# Side-chain replacements in a minibinder against a Parcubacteria sigma factor

The target is an RNA polymerase sigma factor from the Parcubacteria group.

Target sequence: MAEAGSSSSDFLKLLSKIANGDKSKAEQLVSDYKDFILEEAKRCKAKYQRKYEVWCELSLDDLFAEGVVGLLQAVKDVGYWNKFSDCVRKMIKEKILAAIIREIDFKAFNSRLKEELAAYRKVRARLFRKLRRSPTIAELVKATKLSSDKVEQLEKLHQIAMDYEYE

Starting binder sequence: MSKKKKKKLKAAKNGMIFTLLQAQLYIDYLKKKGKKMTDAEKESLRRIIKRNMKRDKKILKKYL

Folding the sequences together gives this model.
Amino acid sequence: MAEAGSSSSDFLKLLSKIANGDKSKAEQLVSDYKDFILEEAKRCKAKYQRKYEVWCELSLDDLFAEGVVGLLQAVKDVGYWNKFSDCVRKMIKEKILAAIIREIDFKAFNSRLKEELAAYRKVRARLFRKLRRSPTIAELVKATKLSSDKVEQLEKLHQIAMDYEYE
Amino acid sequence: MSKKKKKKLKAAKNGMIFTLLQAQLYIDYLKKKGKKMTDAEKESLRRIIKRNMKRDKKILKKYL
């Protein structure tokens, strides 16, 4: 962080250069925040894996990249160099946290969807054997007691999964 | 070699399509539950989806 009062004009010029696309100055700023971003990524990942009792698949490198996005966004949002330190730390934390939470929630949703697909495929297979042909959407709706929209979604997933698993 | 390469390429394409459909279904689920995402949250989700498809993208790059 730049020294207060004596270099505020120079620091603001640096931030302006970075906001306008100066890659060399941006890389230097990222380097200055490297240890903070890495420690925040470690802390956030550990905290939120405990809170949600799940494993986050994002690597520390992935979370570091999200922190860098936060750092560079803070450059565009901050007007004063004193405020920049607080702003950047907040933005780094927020981007890392958002990435962790979204990954965990998306993974949980996908696990539920895969379970639904597995159950759907069992019912579909029984109905196929009974009918000796592919069931209609209406027949599948009746057999599964799911909405028509849900059956259409699961049928799309089934067809893709069938082609994928055949490989 | 052409047969084995085609099989791996098809599997990678289908894996990516499956992941994208899961992502679309997730977004629709959030909308249905009244959980509106900001543009920043949507962008973060797109990056996560790209990372989750990383293996399939490597396969496509290797054989294309």

Every structure described here, and every gain, loss or lack of change, comes from computation rather than measurement.

## Step 1: F18W + I48Q

The binder replacements F18W + I48Q rank worse than the starting design. In the first helix, W18 keeps phenylalanine's contacts with target L117, L157 and I160. In the second, Q48 trades isoleucine's packing against target A99, R102 and E103 for a hydrogen bond to E103, while binder A23 and I49 lose touch with target F106. Lost packing may explain the result, but neither replacement is isolated.

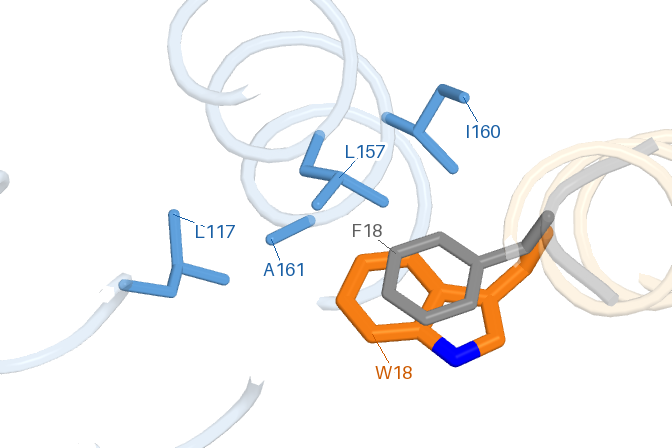
Binder F18W, with the old side chain gray, the new one orange, and target L117, L157, I160 and A161 blue. In every panel, a dashed line is a polar contact in that particular model; only those that persist from model to model count as bonds in the text.

## Step 2: L21A

L21A is predicted to be harmful. Binder L21 rests against target K156 and L157, and with alanine the complex cannot be modelled reliably. A methyl group probably fills too little of this space.

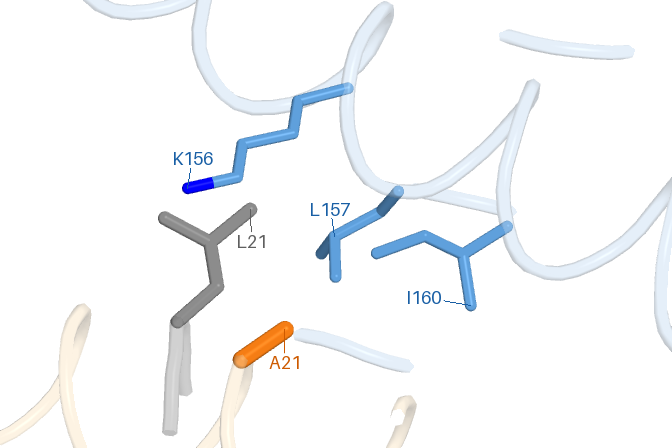
Binder L21A beside target K156, L157 and I160.

## Step 3: K7L + A23L

Together, K7L + A23L rank far worse. Binder K7 lies against target E167 and A23 against target F106, whereas the variant's placement is uncertain. Either removing a positive charge near glutamate or crowding the aromatic ring could be responsible.

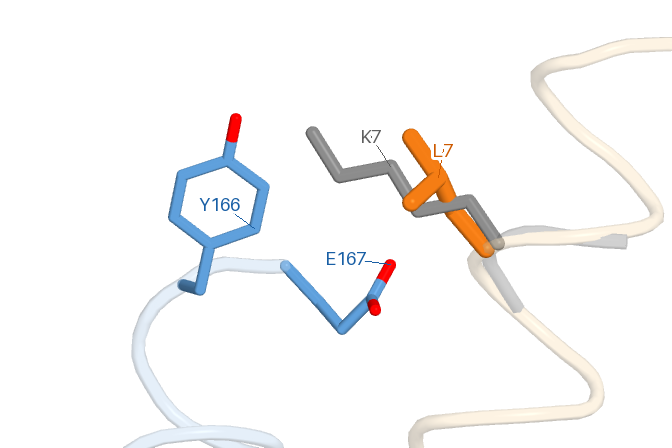
Binder K7L, laid onto the earlier design's pose, near target Y166 and E167.

## Step 4: I48F

I48F is expected to hurt considerably. Isoleucine fits against target A99, R102 and E103, but phenylalanine yields no trustworthy arrangement. Both are hydrophobic, so the ring's size and shape are the likelier problem.

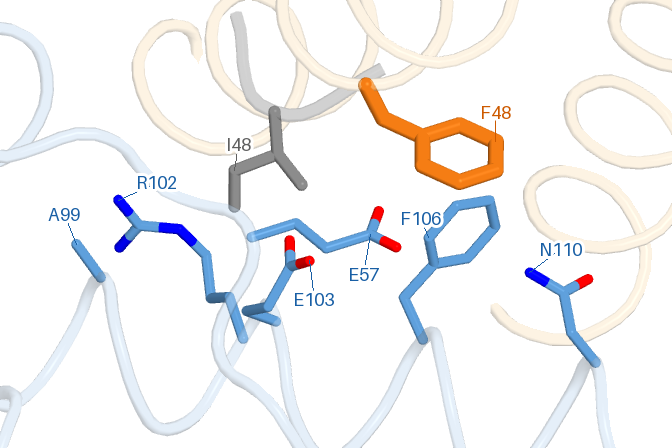
Binder I48F among target E57, A99, R102, E103, F106 and N110.

## Step 5: Y26F

With Y26F, the design ranks worse. The ring still meets target D105, F106 and F109, but the hydrogen bonds to R102 and D105 disappear, along with packing against R102. The hydroxyl appears useful where this aromatic patch borders charged residues.

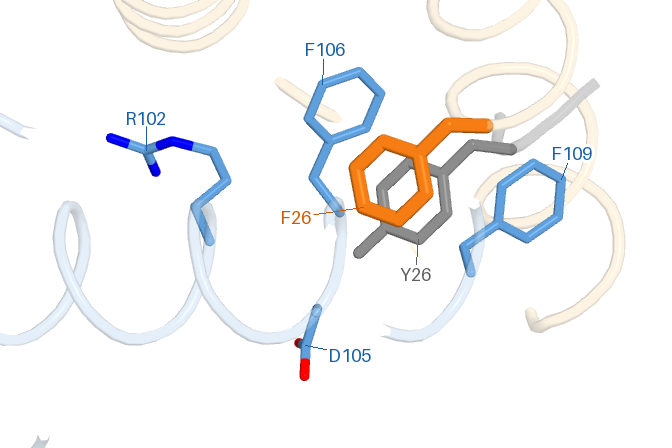
Binder Y26F with target R102, D105, F106 and F109.

## Step 6: R47E

The charge reversal R47E is predicted to be harmful. Arginine forms a salt bridge with target E66, whereas glutamate finds no lasting partner and may be repelled. A new salt bridge from binder E41 to target R102 apparently fails to compensate.

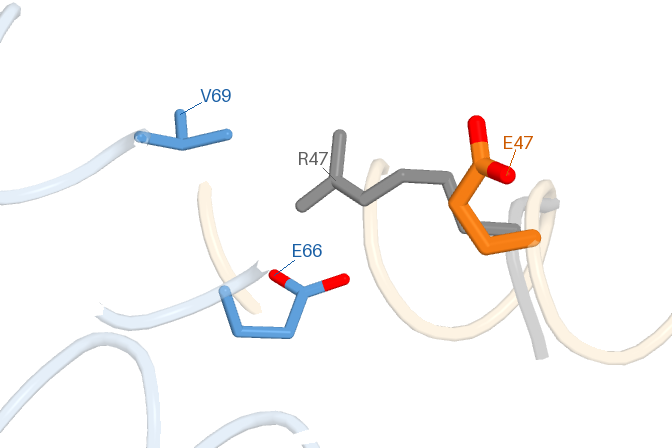
Binder R47E near target E66 and V69.

## Step 7: A23Q

A23Q ranks far worse. Alanine sits against target F106, and glutamine leaves the binder's position unresolved. Together with the variant containing A23L, this suggests little room for a longer side chain.

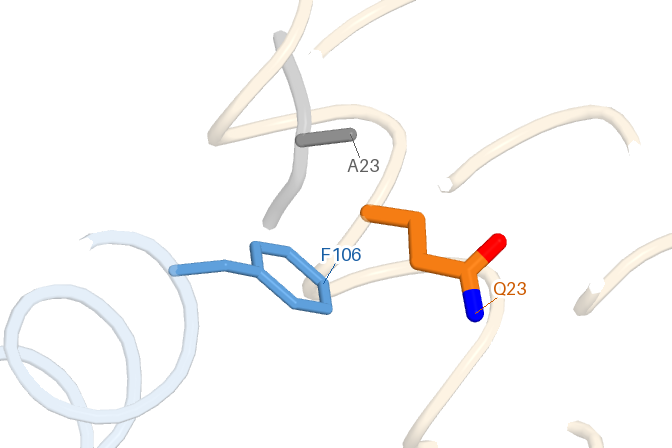
Binder A23Q beside target F106.

## Step 8: R51A

R51A ranks far better and becomes the running best. Arginine contacts target L58 and forms a salt bridge with D62, while alanine lies against the target's loop residues E57 and L58. Binder R47 now reaches target A65, I48 reaches F106, and E41 pairs with R102. The smaller side chain may let the second helix settle more favorably, outweighing the lost salt bridge.

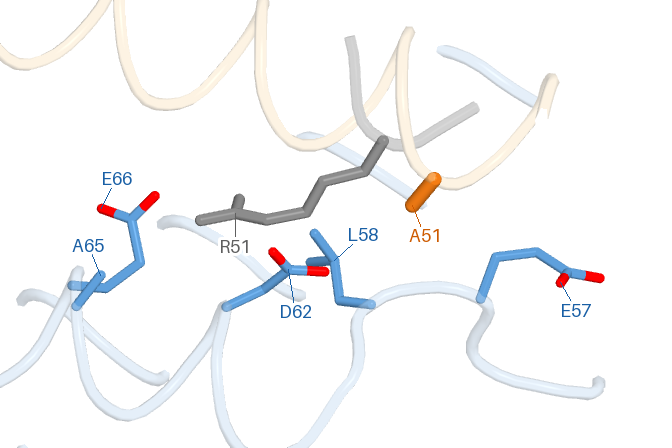
Binder R51A with target E57, L58, D62, A65 and E66.

## Step 9: K7N + L45E

Added to the R51A design, K7N + L45E rank far worse. N7 gives up lysine's packing and backbone hydrogen bond with target E167. E45 forms a salt bridge with target R102, which leucine only grazes, but the hydrogen bonds from binder Y26 to target D105 and binder N52 to target E103 vanish. These losses may outweigh the new pairing, although the blame cannot be divided between the replacements.

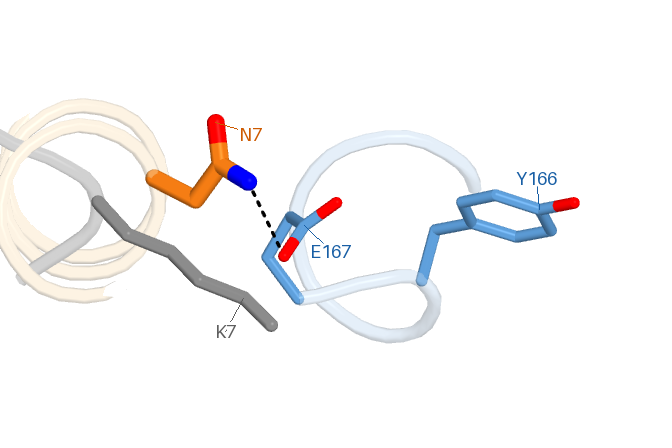
Binder K7N near target Y166 and E167.

## Step 10: G15K

G15K is predicted to be helpful and joins R51A in the running best. Glycine scarcely reaches target Y164, whereas lysine lies against it, and binder A11 regains a contact with Y164 lost in step 8. The E41 salt bridge with target R102 disappears. Lysine's hydrocarbon stem plausibly suits the ring, and its greater helix propensity may also contribute.

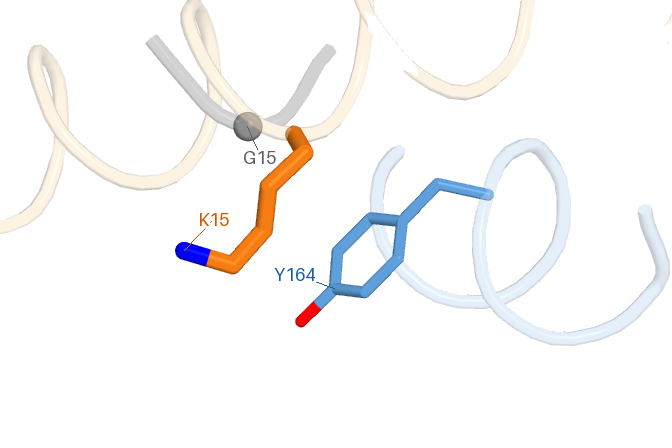
Binder G15K beside target Y164.

## Step 11: Y29Q + R47H

The pair Y29Q + R47H is expected to hurt. Q29 retains tyrosine's contact with target F109, though without an aromatic ring. H47 merely brushes target L58, giving up arginine's packing against D62 and A65 and its salt bridge with E66. That loss echoes R47E, but Y29Q could also contribute.

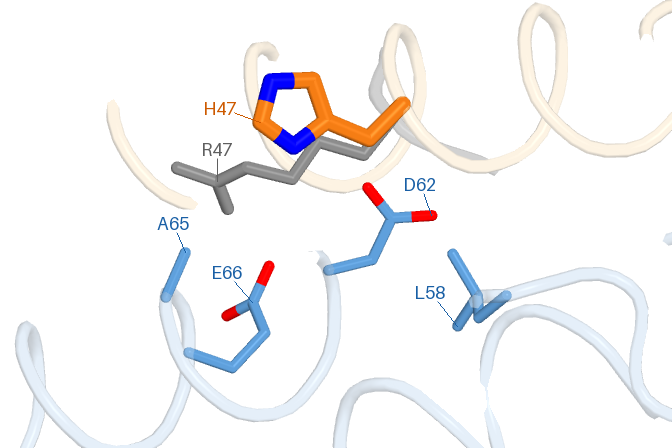
Binder R47H with target L58, D62, A65 and E66.

## Step 12: F18W + Y26F

Combining F18W + Y26F ranks far worse than the running best. W18 keeps target L117, L157 and I160 and reaches K114, but loses A161 and Y164. F26 preserves its packing without the hydrogen bond to target D105. Because Y26F alone is already unfavorable in the starting design, tryptophan's share remains uncertain.

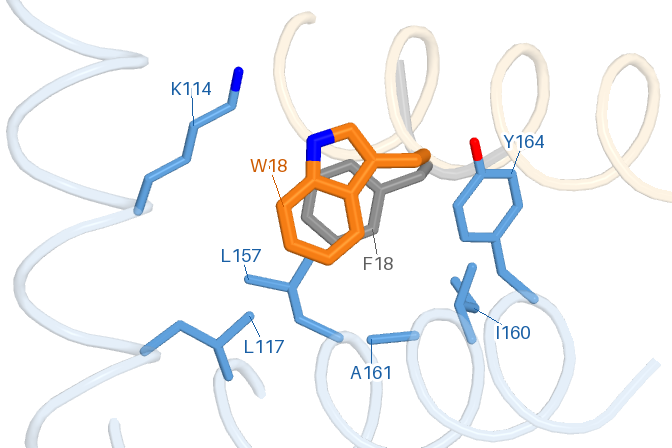
Binder F18W among target K114, L117, L157, I160, A161 and Y164.

## Step 13: Y29V + S44F

Y29V + S44F is predicted to be very harmful. Binder Y29 contacts target F109, and S44 hydrogen-bonds to target E66 and R102; the variant has no dependable modelled arrangement. Valine may fall short of F109, or phenylalanine may crowd a polar site where it cannot replace serine's bonds.

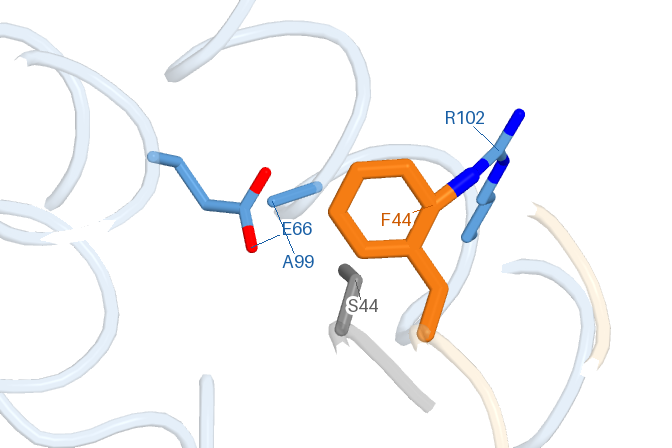
Binder S44F near target E66, A99 and R102.

## Step 14: N14A

N14A is predicted to be harmless but brings no clear gain, so it is not retained. Alanine keeps asparagine's contact with target D163 and also touches Y164. The amide therefore seems dispensable.

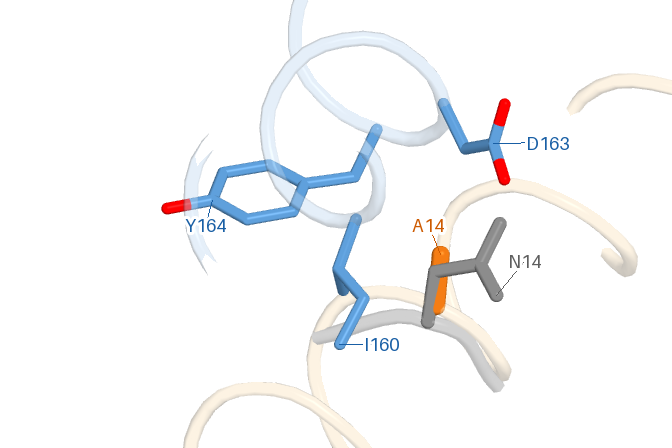
Binder N14A with target I160, D163 and Y164.

## Step 15: K54R

K54R ranks about the same, leaving the running best unchanged. Lysine has no persistent target partner, while arginine hydrogen-bonds to the backbone of target E57 and forms a salt bridge with D62. The new contacts do not explain the neutral result.

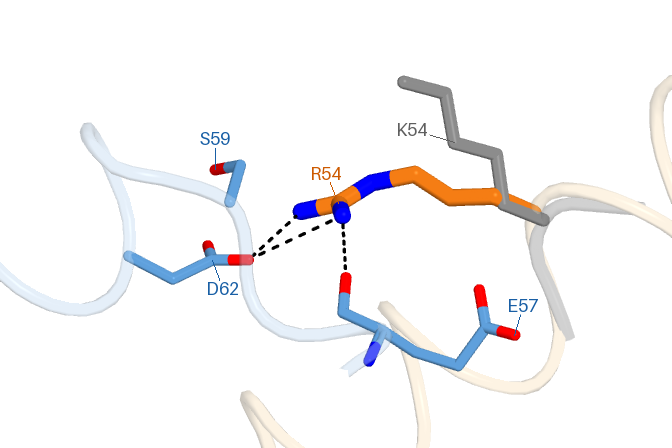
Binder K54R near target E57, S59 and D62.

## Step 16: N52F + K54R

N52F + K54R ranks better, and both replacements are retained. F52 gives up asparagine's hydrogen bond to target E103, but keeps E57 and F106 and adds packing against E103 and K107. R54 repeats its contacts from step 15. Elsewhere, binder R55 meets target E57, while binder K15 approaches the like-charged target K114.

Since K54R alone is neutral, the gain probably comes from the ring covering F106 and neighboring side-chain stems, although it may depend on R54 being present.

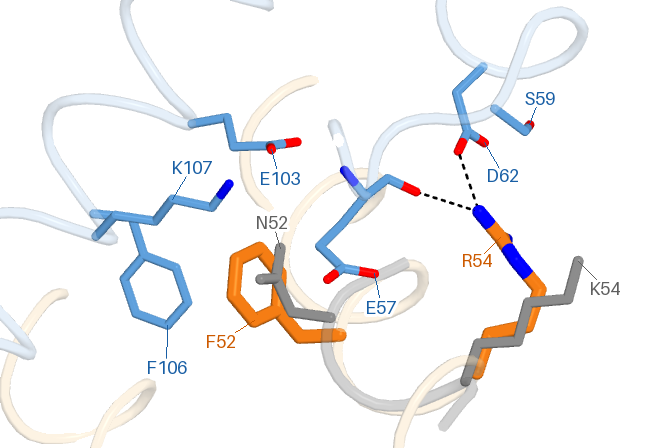
Binder N52F and K54R with target E57, S59, D62, E103, F106 and K107.

## The final design and the target's preferences

The overall best carries G15K + R51A + N52F + K54R. It ranks far better than the start, and its interface is predicted with confidence.

Final binder sequence: MSKKKKKKLKAAKNKMIFTLLQAQLYIDYLKKKGKKMTDAEKESLRRIIKAFMRRDKKILKKYL

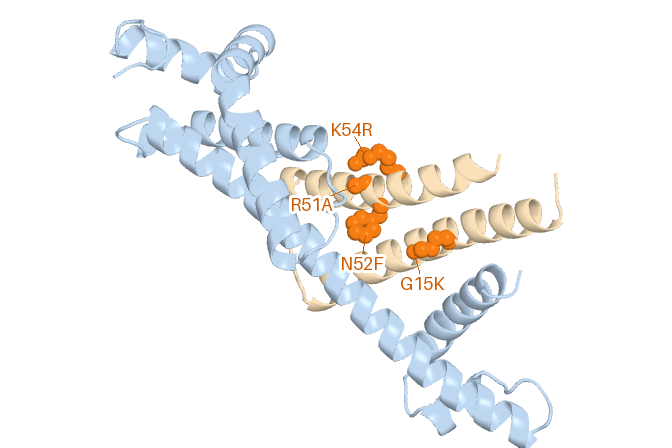
The whole final complex, with the target pale blue, the binder pale orange, and side chains that differ from the start as orange spheres.

Along the binder's first helix, the predictions favor leucine at 21 against target K156 and L157, a small residue at 23 against F106, and tyrosine at 26, which both contacts F106 and F109 and hydrogen-bonds to D105. Lysine is preferred to glycine at 15, beside target Y164, while position 14 tolerates alanine. Keeping binder K7, F18, Y29 and S44 is prudent, though their replacements appear only in pairs.

Along the second helix, the predictions favor arginine at 47 facing target E66, isoleucine at 48 against R102 and E103, and alanine at 51 beside the E57 loop. Phenylalanine at 52, accompanied by R54, suits the surface around target F106.

The changes to avoid are shortening 21, enlarging 23, removing the hydroxyl at 26, reversing the charge at 47 and placing a ring at 48. Overall, the predictions favor close shape matching and selected polar bonds, with no assured benefit from simply adding salt bridges.